Substitutions in a minibinder against Zinc finger BED domain-containing protein 5

A phenylalanine on a helix, beside a largely hydrophobic strand, marked the site studied on Zinc finger BED domain-containing protein 5. All structures and effects described here were computed, not measured in an assay.

Target sequence: MHQDIPENLKTLPLSDSTVKRRIDEMAVNIEKNLISILQNSSFSMQLDESTLADNNALLMACVHYFDENNTLQEEMLFAIKLITDTRGLSIFNIVKSYFTKNNIPLNNIVACLLMKHHQW

Starting minibinder, 64 residues: MSKVIDEELAERIARAVKERISGEFLVILSEIIEDPDDDEDIAIAGDDEQEEEARRIIREVLAE

Here is the predicted structure of the unmutated complex.
């Protein structure tokens, strides 16, 4: 249970916790708006897989679509950390799970390309 | 024999597959495809018949 001290709150209209909460609310709203667009239109997806310092993979999904003004938009849809020993199976399962959870038809994906981020 | 998959080729493959296979499925193409039968190069989310037909179509497009 969080107990606030009134004197500190009076001197700052935007506290650290208030700023963090407002940023989190904006991120949720941006994601919900993007999901609604993807539910109702065709888009292409690019997946990027990179290795983190702890030997786990980071899967980033970006989508490309044309908005109602026929302007090409590019947006990040999600970034999810993968545990190394399930990587091959996990990429497909993560994409399917995210789309199923958010009611985005898989057939709205025009093309999906996987890019592996390494130079070795 | 490896193939580099750019965005235009990826869209062409996905379009060819989507036009010929009904139902819900997903094809994920790696940027470099060394073996079109390898799940690491091409991953397909669908039933067994959708997967078999999708791989056949992808092989056809890549052979062009």
């Amino acid at each position: 249970m969080h107990q606030d001290i009134p004197e500190n709150l009076k001197t700052l209209p935007l506290s650290d916790s208030t700023v963090k909460r407002r940023i989190d609310e904006m991120a949720v709203n941006i994601e919900k708006n993007l999901i609604s667009i993807l539910q109702n239109s065709s888009f292409s997806m690019q997946l990027d897989e990179s290795t983190l310092a702890d030997n786990n993979a980071l899967l980033m999904a970006c989508v490309h679509y044309f908005d109602e003004n026929n302007t090409l938009q590019e947006e990040m849809l999600f970034a999810i950390k993968l545990i190394t020993d399930t990587r091959g199976l996990s990429i497909f399962n993560i994409v399917k799970s995210y789309f199923t959870k958010n009611n985005i038809p898989l057939n709205n994906i025009v093309a999906c390309l996987l890019m592996k981020h390494h130079q070795w | 024999m490896s193939k580099v998959i750019d965005e235009e080729l990826a869209e062409r493959i996905a379009r060819a597959v989507k036009e010929r296979i009904s139902g819900e499925f997903l094809v994920i193409l790696s940027e470099i495809i060394e073996d079109p039968d390898d799940d690491e190069d091409i991953a397909i989310a669908g039933d067994d018949e959708q997967e078999e037909e999708a791989r056949r179509i992808i092989r056809e497009v890549l052979a062009e």

Initially, that phenylalanine, target Phe92, met binder Ile28 and Ala45. Binder Leu29 and Glu31 paired with the target strand through backbone hydrogen bonds, while binder Ile5 rested on target Leu113.

(1) Ala10→Phe, Glu11→Ile, Lys18→Tyr and Gly23→Leu together were predicted to be strongly deleterious relative to the starting design. Lys18, in the binder's first helix, had hydrogen-bonded to the backbone of target Asn107, while the other replaced residues only grazed the target. The mutant could not be placed reliably, so the cause remained unresolved.

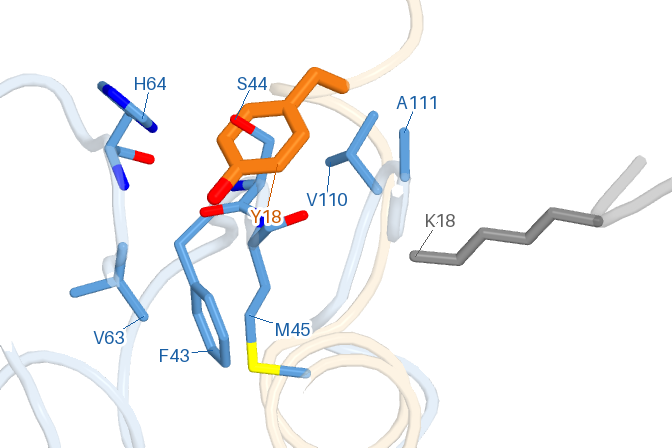
Lys18→Tyr laid onto the earlier pose, with the old side chain gray, the new one orange, and target residues including Ser44, Val110 and Ala111 blue. Throughout, dashed lines are the polar contacts of just the one model drawn; the discussion ignores those that don't recur across predictions.

(2) Ala10→Tyr alone was predicted to impair binding severely. This helical alanine had lain at the edge of target Ala111, and no dependable arrangement emerged for the mutant. There may have been too little room for an aromatic ring, which would also fit the earlier mutant containing Phe10.

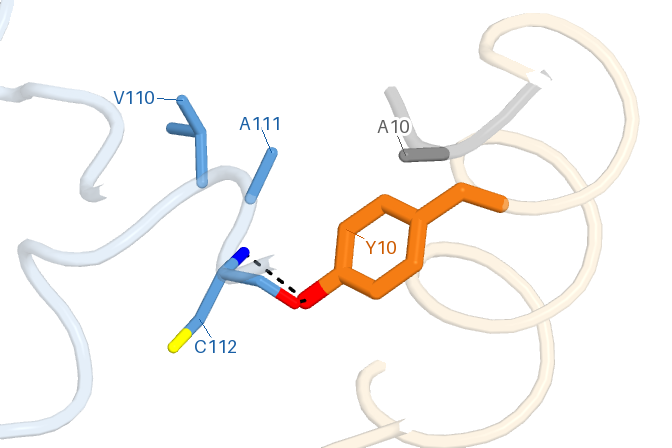
Ala10→Tyr beside target Val110, Ala111 and Cys112.

(3) For Glu24→Met, Leu26→Tyr, Val27→Asn and Leu29→Tyr, in and just before the binder's first strand, the predicted effect was strongly negative. Glu24 had contacted target Leu106, and Leu26 had met target Leu106 and Ile109. The mutant's placement was uncertain; disruption of the pairing strand was plausible, but no single substitution could be blamed.

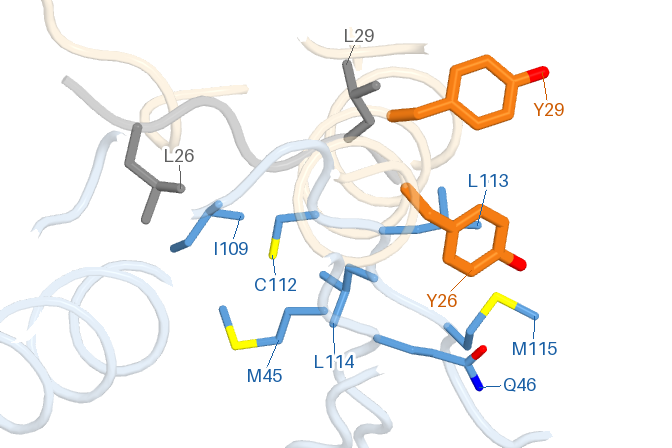
Leu26→Tyr and Leu29→Tyr laid onto the earlier pose, near target Ile109, Cys112 and Leu114.

(4) Ile5→Val with Ala14→Gly was predicted to stabilize the complex greatly, and this mutant became the running best. Val5, in the N-terminal loop, kept the contact with target Leu113. Ala14 had pressed against target Ala111, whereas Gly14 only brushed target Val110. Binder Glu11 gained a hydrogen bond to target Ser44, and binder Arg15 reached Val110. Smaller side chains may have let the first helix settle closer, although neither substitution was tested alone.

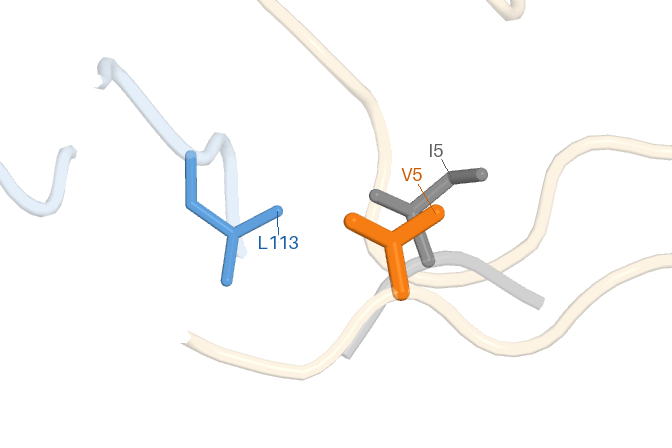
Ile5→Val next to target Leu113.

(5) Glu7→Leu, in the first helix, was predicted to be beneficial and was carried forward. The glutamate had scarcely reached target His64, whereas leucine packed against it. A nonpolar side chain probably covered the histidine ring better than a carboxylate, which favors water.

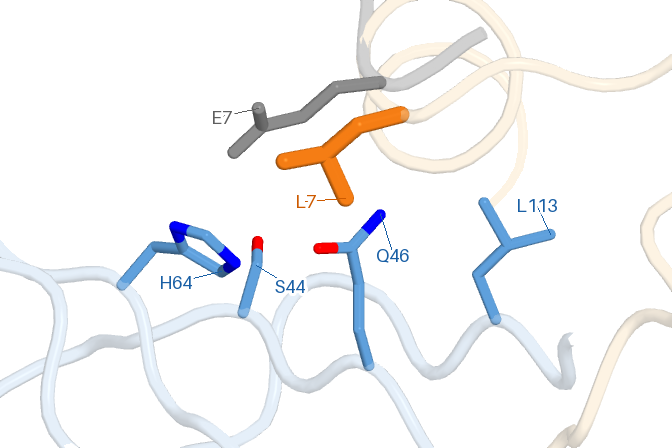
Glu7→Leu among target Ser44, Gln46, His64 and Leu113.

(6) Leu29→Gly was predicted to destabilize the complex markedly. The strand's backbone hydrogen bonds to target Cys112 and Leu114 survived, but binder Val5, Leu7 and Glu11 lost their packing against target Leu113, His64 and Ser44, respectively. Gains elsewhere, including a salt bridge from binder Glu24 to target Lys96, did not compensate. The leucine may have stiffened the strand and helped position the first helix.

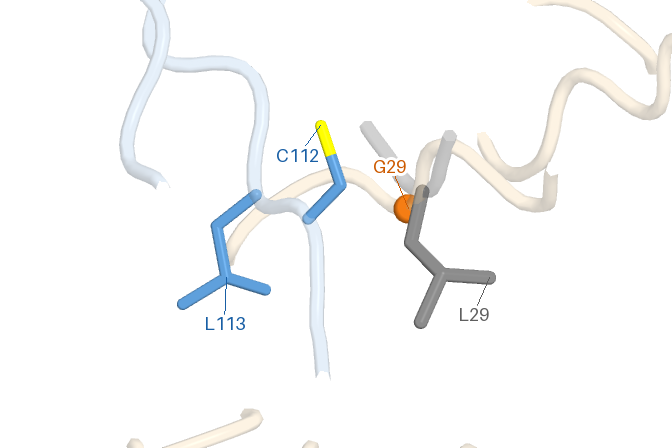
Leu29→Gly alongside target Cys112 and Leu113.

(7) Ala45→Val, in the second strand, was predicted to be neutral and was not retained. Both side chains lay against target Phe92, and binder Leu7 gained contact with target Gln46. The extra hydrophobic bulk apparently added little.

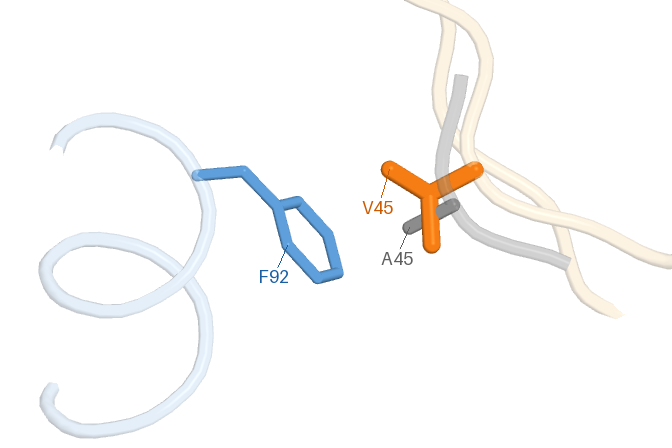
Ala45→Val facing target Phe92.

(8) Glu24→Asp was also predicted to be neutral, leaving the running best unchanged. The shorter loop residue left target Leu106 and only skimmed target Asn107. Binder Lys18 lost its packing against target Val110, and binder Gly23 its backbone hydrogen bond to Asn107, suggesting that these contacts were dispensable.

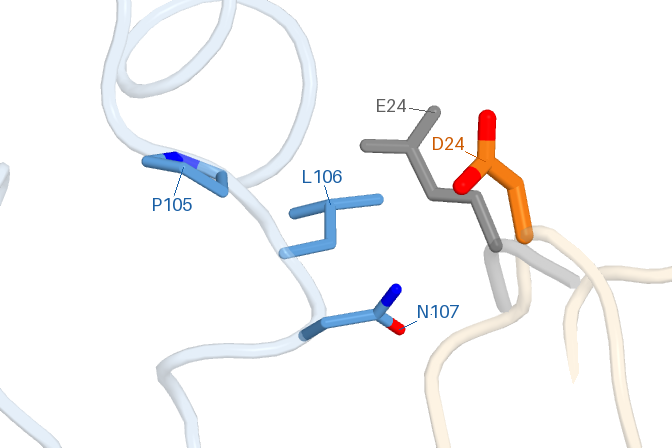
Glu24→Asp near target Pro105, Leu106 and Asn107.

(9) The loop substitutions Glu31→Gly and Pro36→Ile had no appreciable predicted effect and were not kept. Gly31 retained the backbone hydrogen bond to target Leu114 but lost the packing against target Met115, which seemed to matter little. Neither residue at position 36 engaged the target consistently.

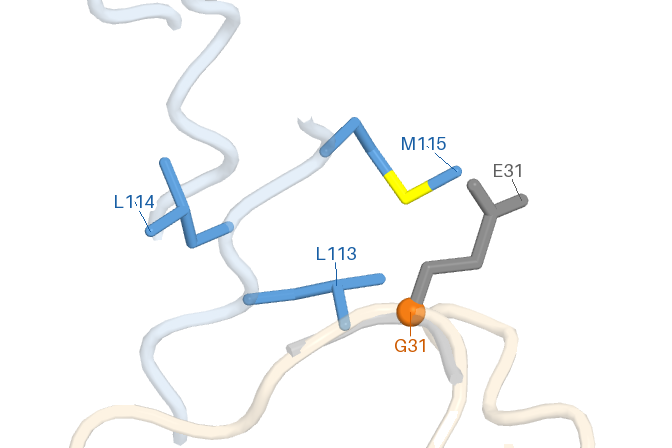
Glu31→Gly beside target Leu113, Leu114 and Met115.

(10) Val5→Tyr, Glu11→Asp, Leu26→Tyr and Glu31→Arg were together predicted to be highly deleterious. In the running best, these positions had contacted target Leu113, Ser44, Phe92 and Met115, respectively. The mutant had no trustworthy binding geometry, so crowding by the tyrosines was only a conjecture.

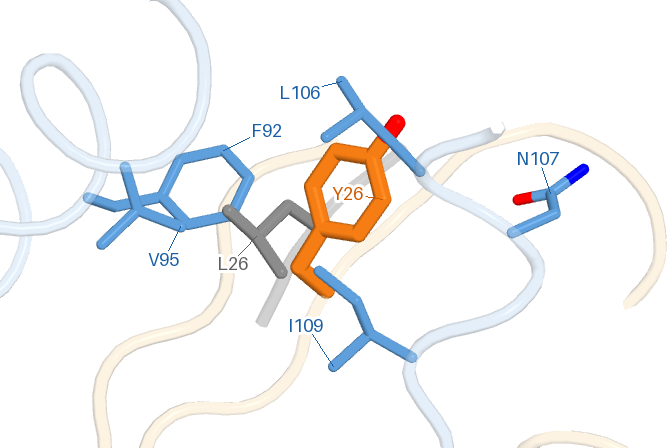
Leu26→Tyr among target Phe92, Val95, Leu106 and Ile109.

(11) Ala45→Gly was predicted to improve binding and joined the running best. Removing the methyl group nearly abolished this position's contact with target Phe92, while binder Lys18 gained packing against target Asn107. The binder may have shifted favorably, but the local contacts did not explain the gain, particularly since valine had been tolerated.

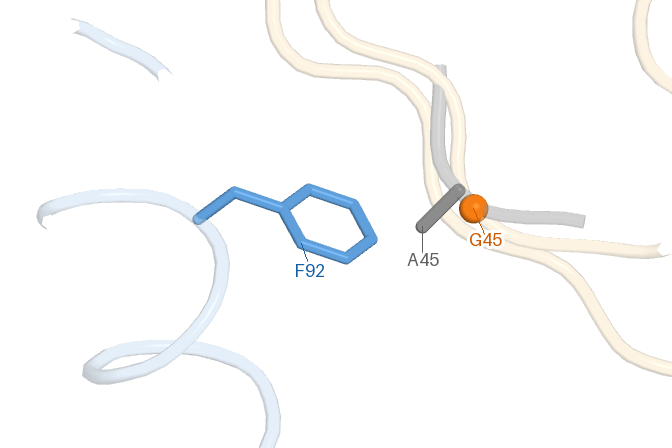
Ala45→Gly opposite target Phe92.

(12) The predicted effect of Ile32→Glu, Glu34→Tyr, Ala43→Thr and Ala54→Ile was positive, and all were carried forward. Of these positions, only 43, in the second strand, touched the target steadily: alanine had met target Phe92, whereas threonine lay against target Gly88 and Leu89. Binder Leu26 gained contact with target Ile109, and binder Ile28 with target Leu114. Binder Glu24 moved its packing from target Leu106 to Asn107, against which binder Lys18 no longer packed. Threonine suits strands and may have improved the fit, but its contribution was not isolated.

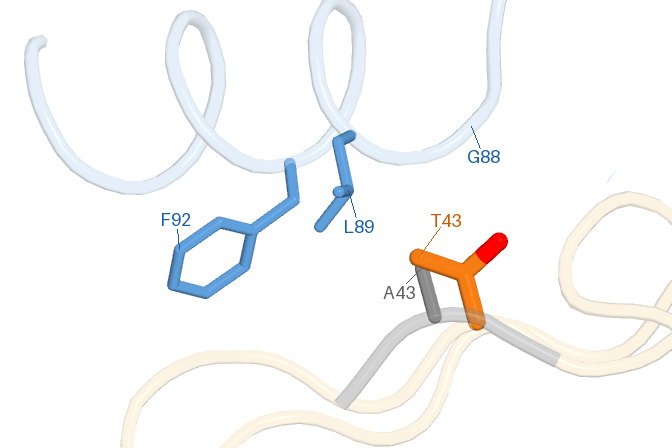
Ala43→Thr with target Gly88, Leu89 and Phe92.

(13) Glu31→Ser was predicted to leave binding essentially unchanged and was not adopted. Serine preserved both the backbone hydrogen bond to target Leu114 and the contact with target Met115, so the negative charge appeared unnecessary.

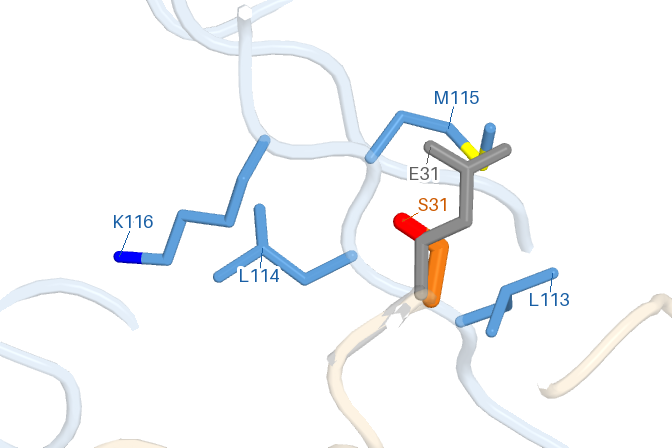
Glu31→Ser along target Leu113 to Lys116.

(14) Asp6→Tyr, in the N-terminal loop, was predicted to impair binding. Aspartate had hardly touched target Leu113; tyrosine packed against it, but binder Val5 lost that contact. The ring may have displaced a better-fitting partner, at a cost not offset by binder Lys3 reaching target Gln46 and forming a salt bridge with target Glu74.

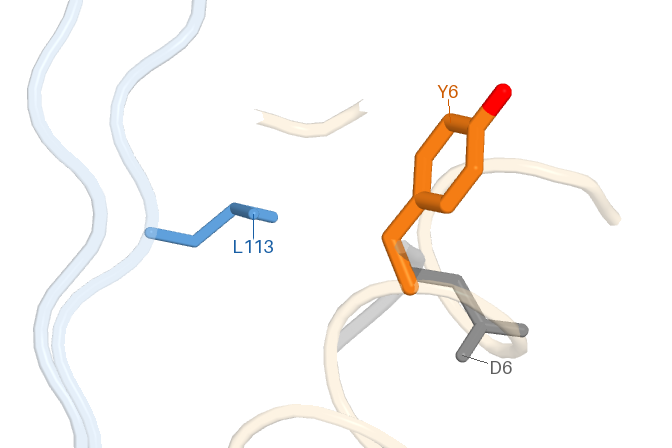
Asp6→Tyr next to target Leu113.

(15) Glu11→Ala, Ser30→Gly, Glu31→Gln and Gly45→Asn were predicted to destabilize the complex substantially. Ala11 could not hydrogen-bond to target Ser44, Gln31 lacked the backbone bond to target Leu114, and binder Leu7 left target His64, although Asn45 gained packing against target Phe92. Glycine at position 30 may have loosened the strand, but the individual effects could not be separated.

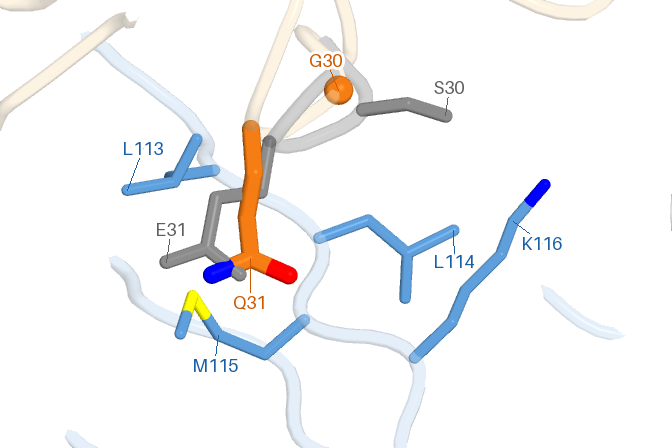
Glu31→Gln and Ser30→Gly beside target Leu113 to Lys116.

(16) Lys18→Arg was predicted to be neutral, and the running best kept its lysine. Lysine had hydrogen-bonded to the target backbone at Asn107 and Ile109, whereas arginine bonded to Asn107 and the backbone of target Leu106. Either long, positively charged donor seemed to suit this target loop.

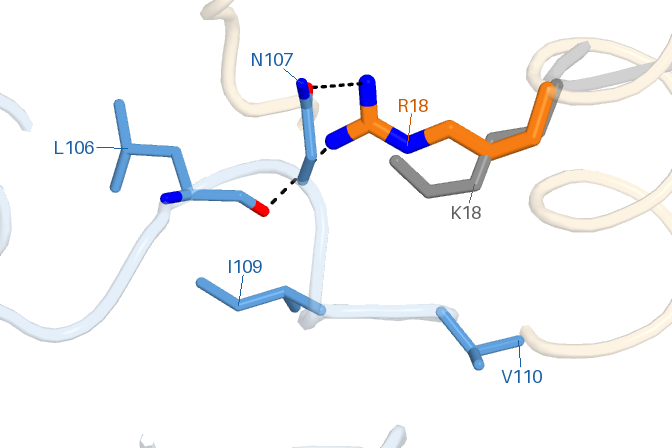
Lys18→Arg near target Leu106, Asn107, Ile109 and Val110.

(17) Leu7→Trp, Leu26→Asp, Ser30→Ala and Glu31→Lys had a large negative predicted effect. Leu7 had rested on target Gln46 and His64, and Leu26 on target Phe92, Val95 and Ile109. A carboxylate in that hydrophobic patch would probably be costly, but the mutant's position was too uncertain to confirm this.

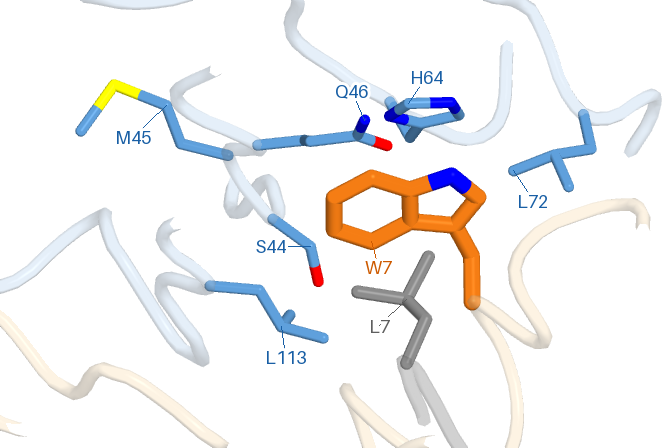
Leu7→Trp among target Ser44, Gln46, His64 and Leu72.

(18) Glu11→Asp, Ile28→Val, Ser30→Glu and Thr43→Gly were predicted to impair binding greatly. Ile28 had nestled among target Leu47, Ile91, Phe92, Cys112 and Leu114, whereas valine made only marginal contact. Gly43 lost the packing against target Gly88 and Leu89. Asp11 still bonded to target Ser44, and Glu30 gained a salt bridge with target Lys116, so lost packing was the likelier cause.

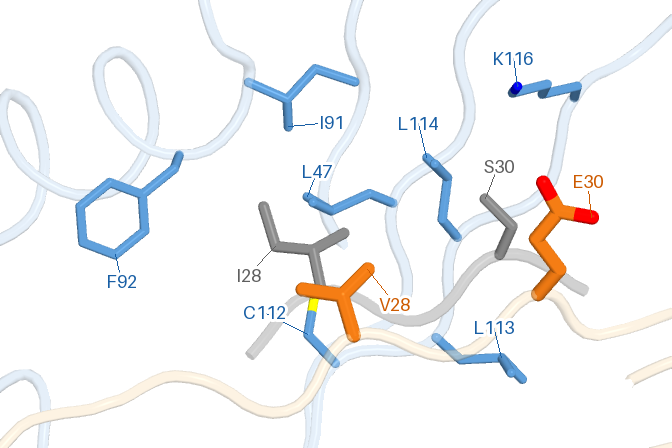
Ile28→Val and Ser30→Glu with target Leu47, Phe92, Leu114 and Lys116.

The best design overall was mutant 12, which carried Ile5→Val, Glu7→Leu, Ala14→Gly, Ile32→Glu, Glu34→Tyr, Ala43→Thr, Ala45→Gly and Ala54→Ile. It was predicted to bind far better than the starting design, with a confidently modelled interface.

Final sequence: MSKVVDLELAERIGRAVKERISGEFLVILSEEIYDPDDDEDITIGGDDEQEEEIRRIIREVLAE

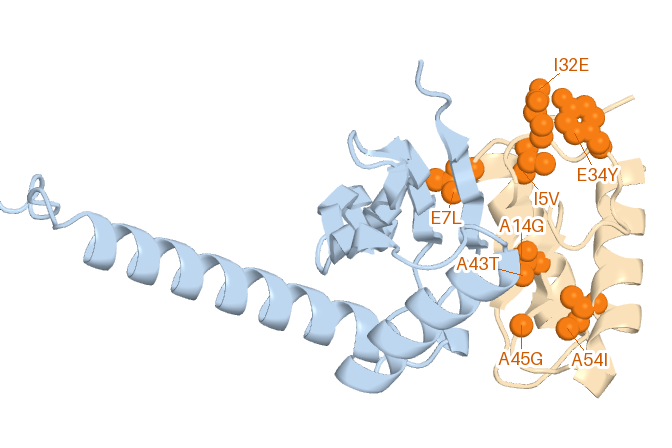
The final complex, with the target pale blue, the binder pale orange and side chains that differ from the start as orange spheres.

The predictions favored a binder that paired its backbone, at positions 29 and 31, with target Cys112 and Leu114, and placed aliphatic Leu26 and Ile28 in the hydrophobic patch around target Phe92. Leucine was much preferred to glycine at 29, whereas 31 tolerated small residues. Around this core, the favored binder set compact nonpolar residues at 5 and 7 against target Leu113 and His64, a hydrogen-bond acceptor at 11 toward target Ser44, and lysine or arginine at 18 toward the target's Asn107 loop. Glycine was preferred at 45, while Gly14 and Thr43 were supported only in combination with other substitutions. The predictions disfavored tyrosine at binder positions 6 and 10 and, less certainly because other substitutions accompanied them, an aromatic or charged residue at 26 and a shorter side chain at 28. New salt bridges did not make up for lost packing.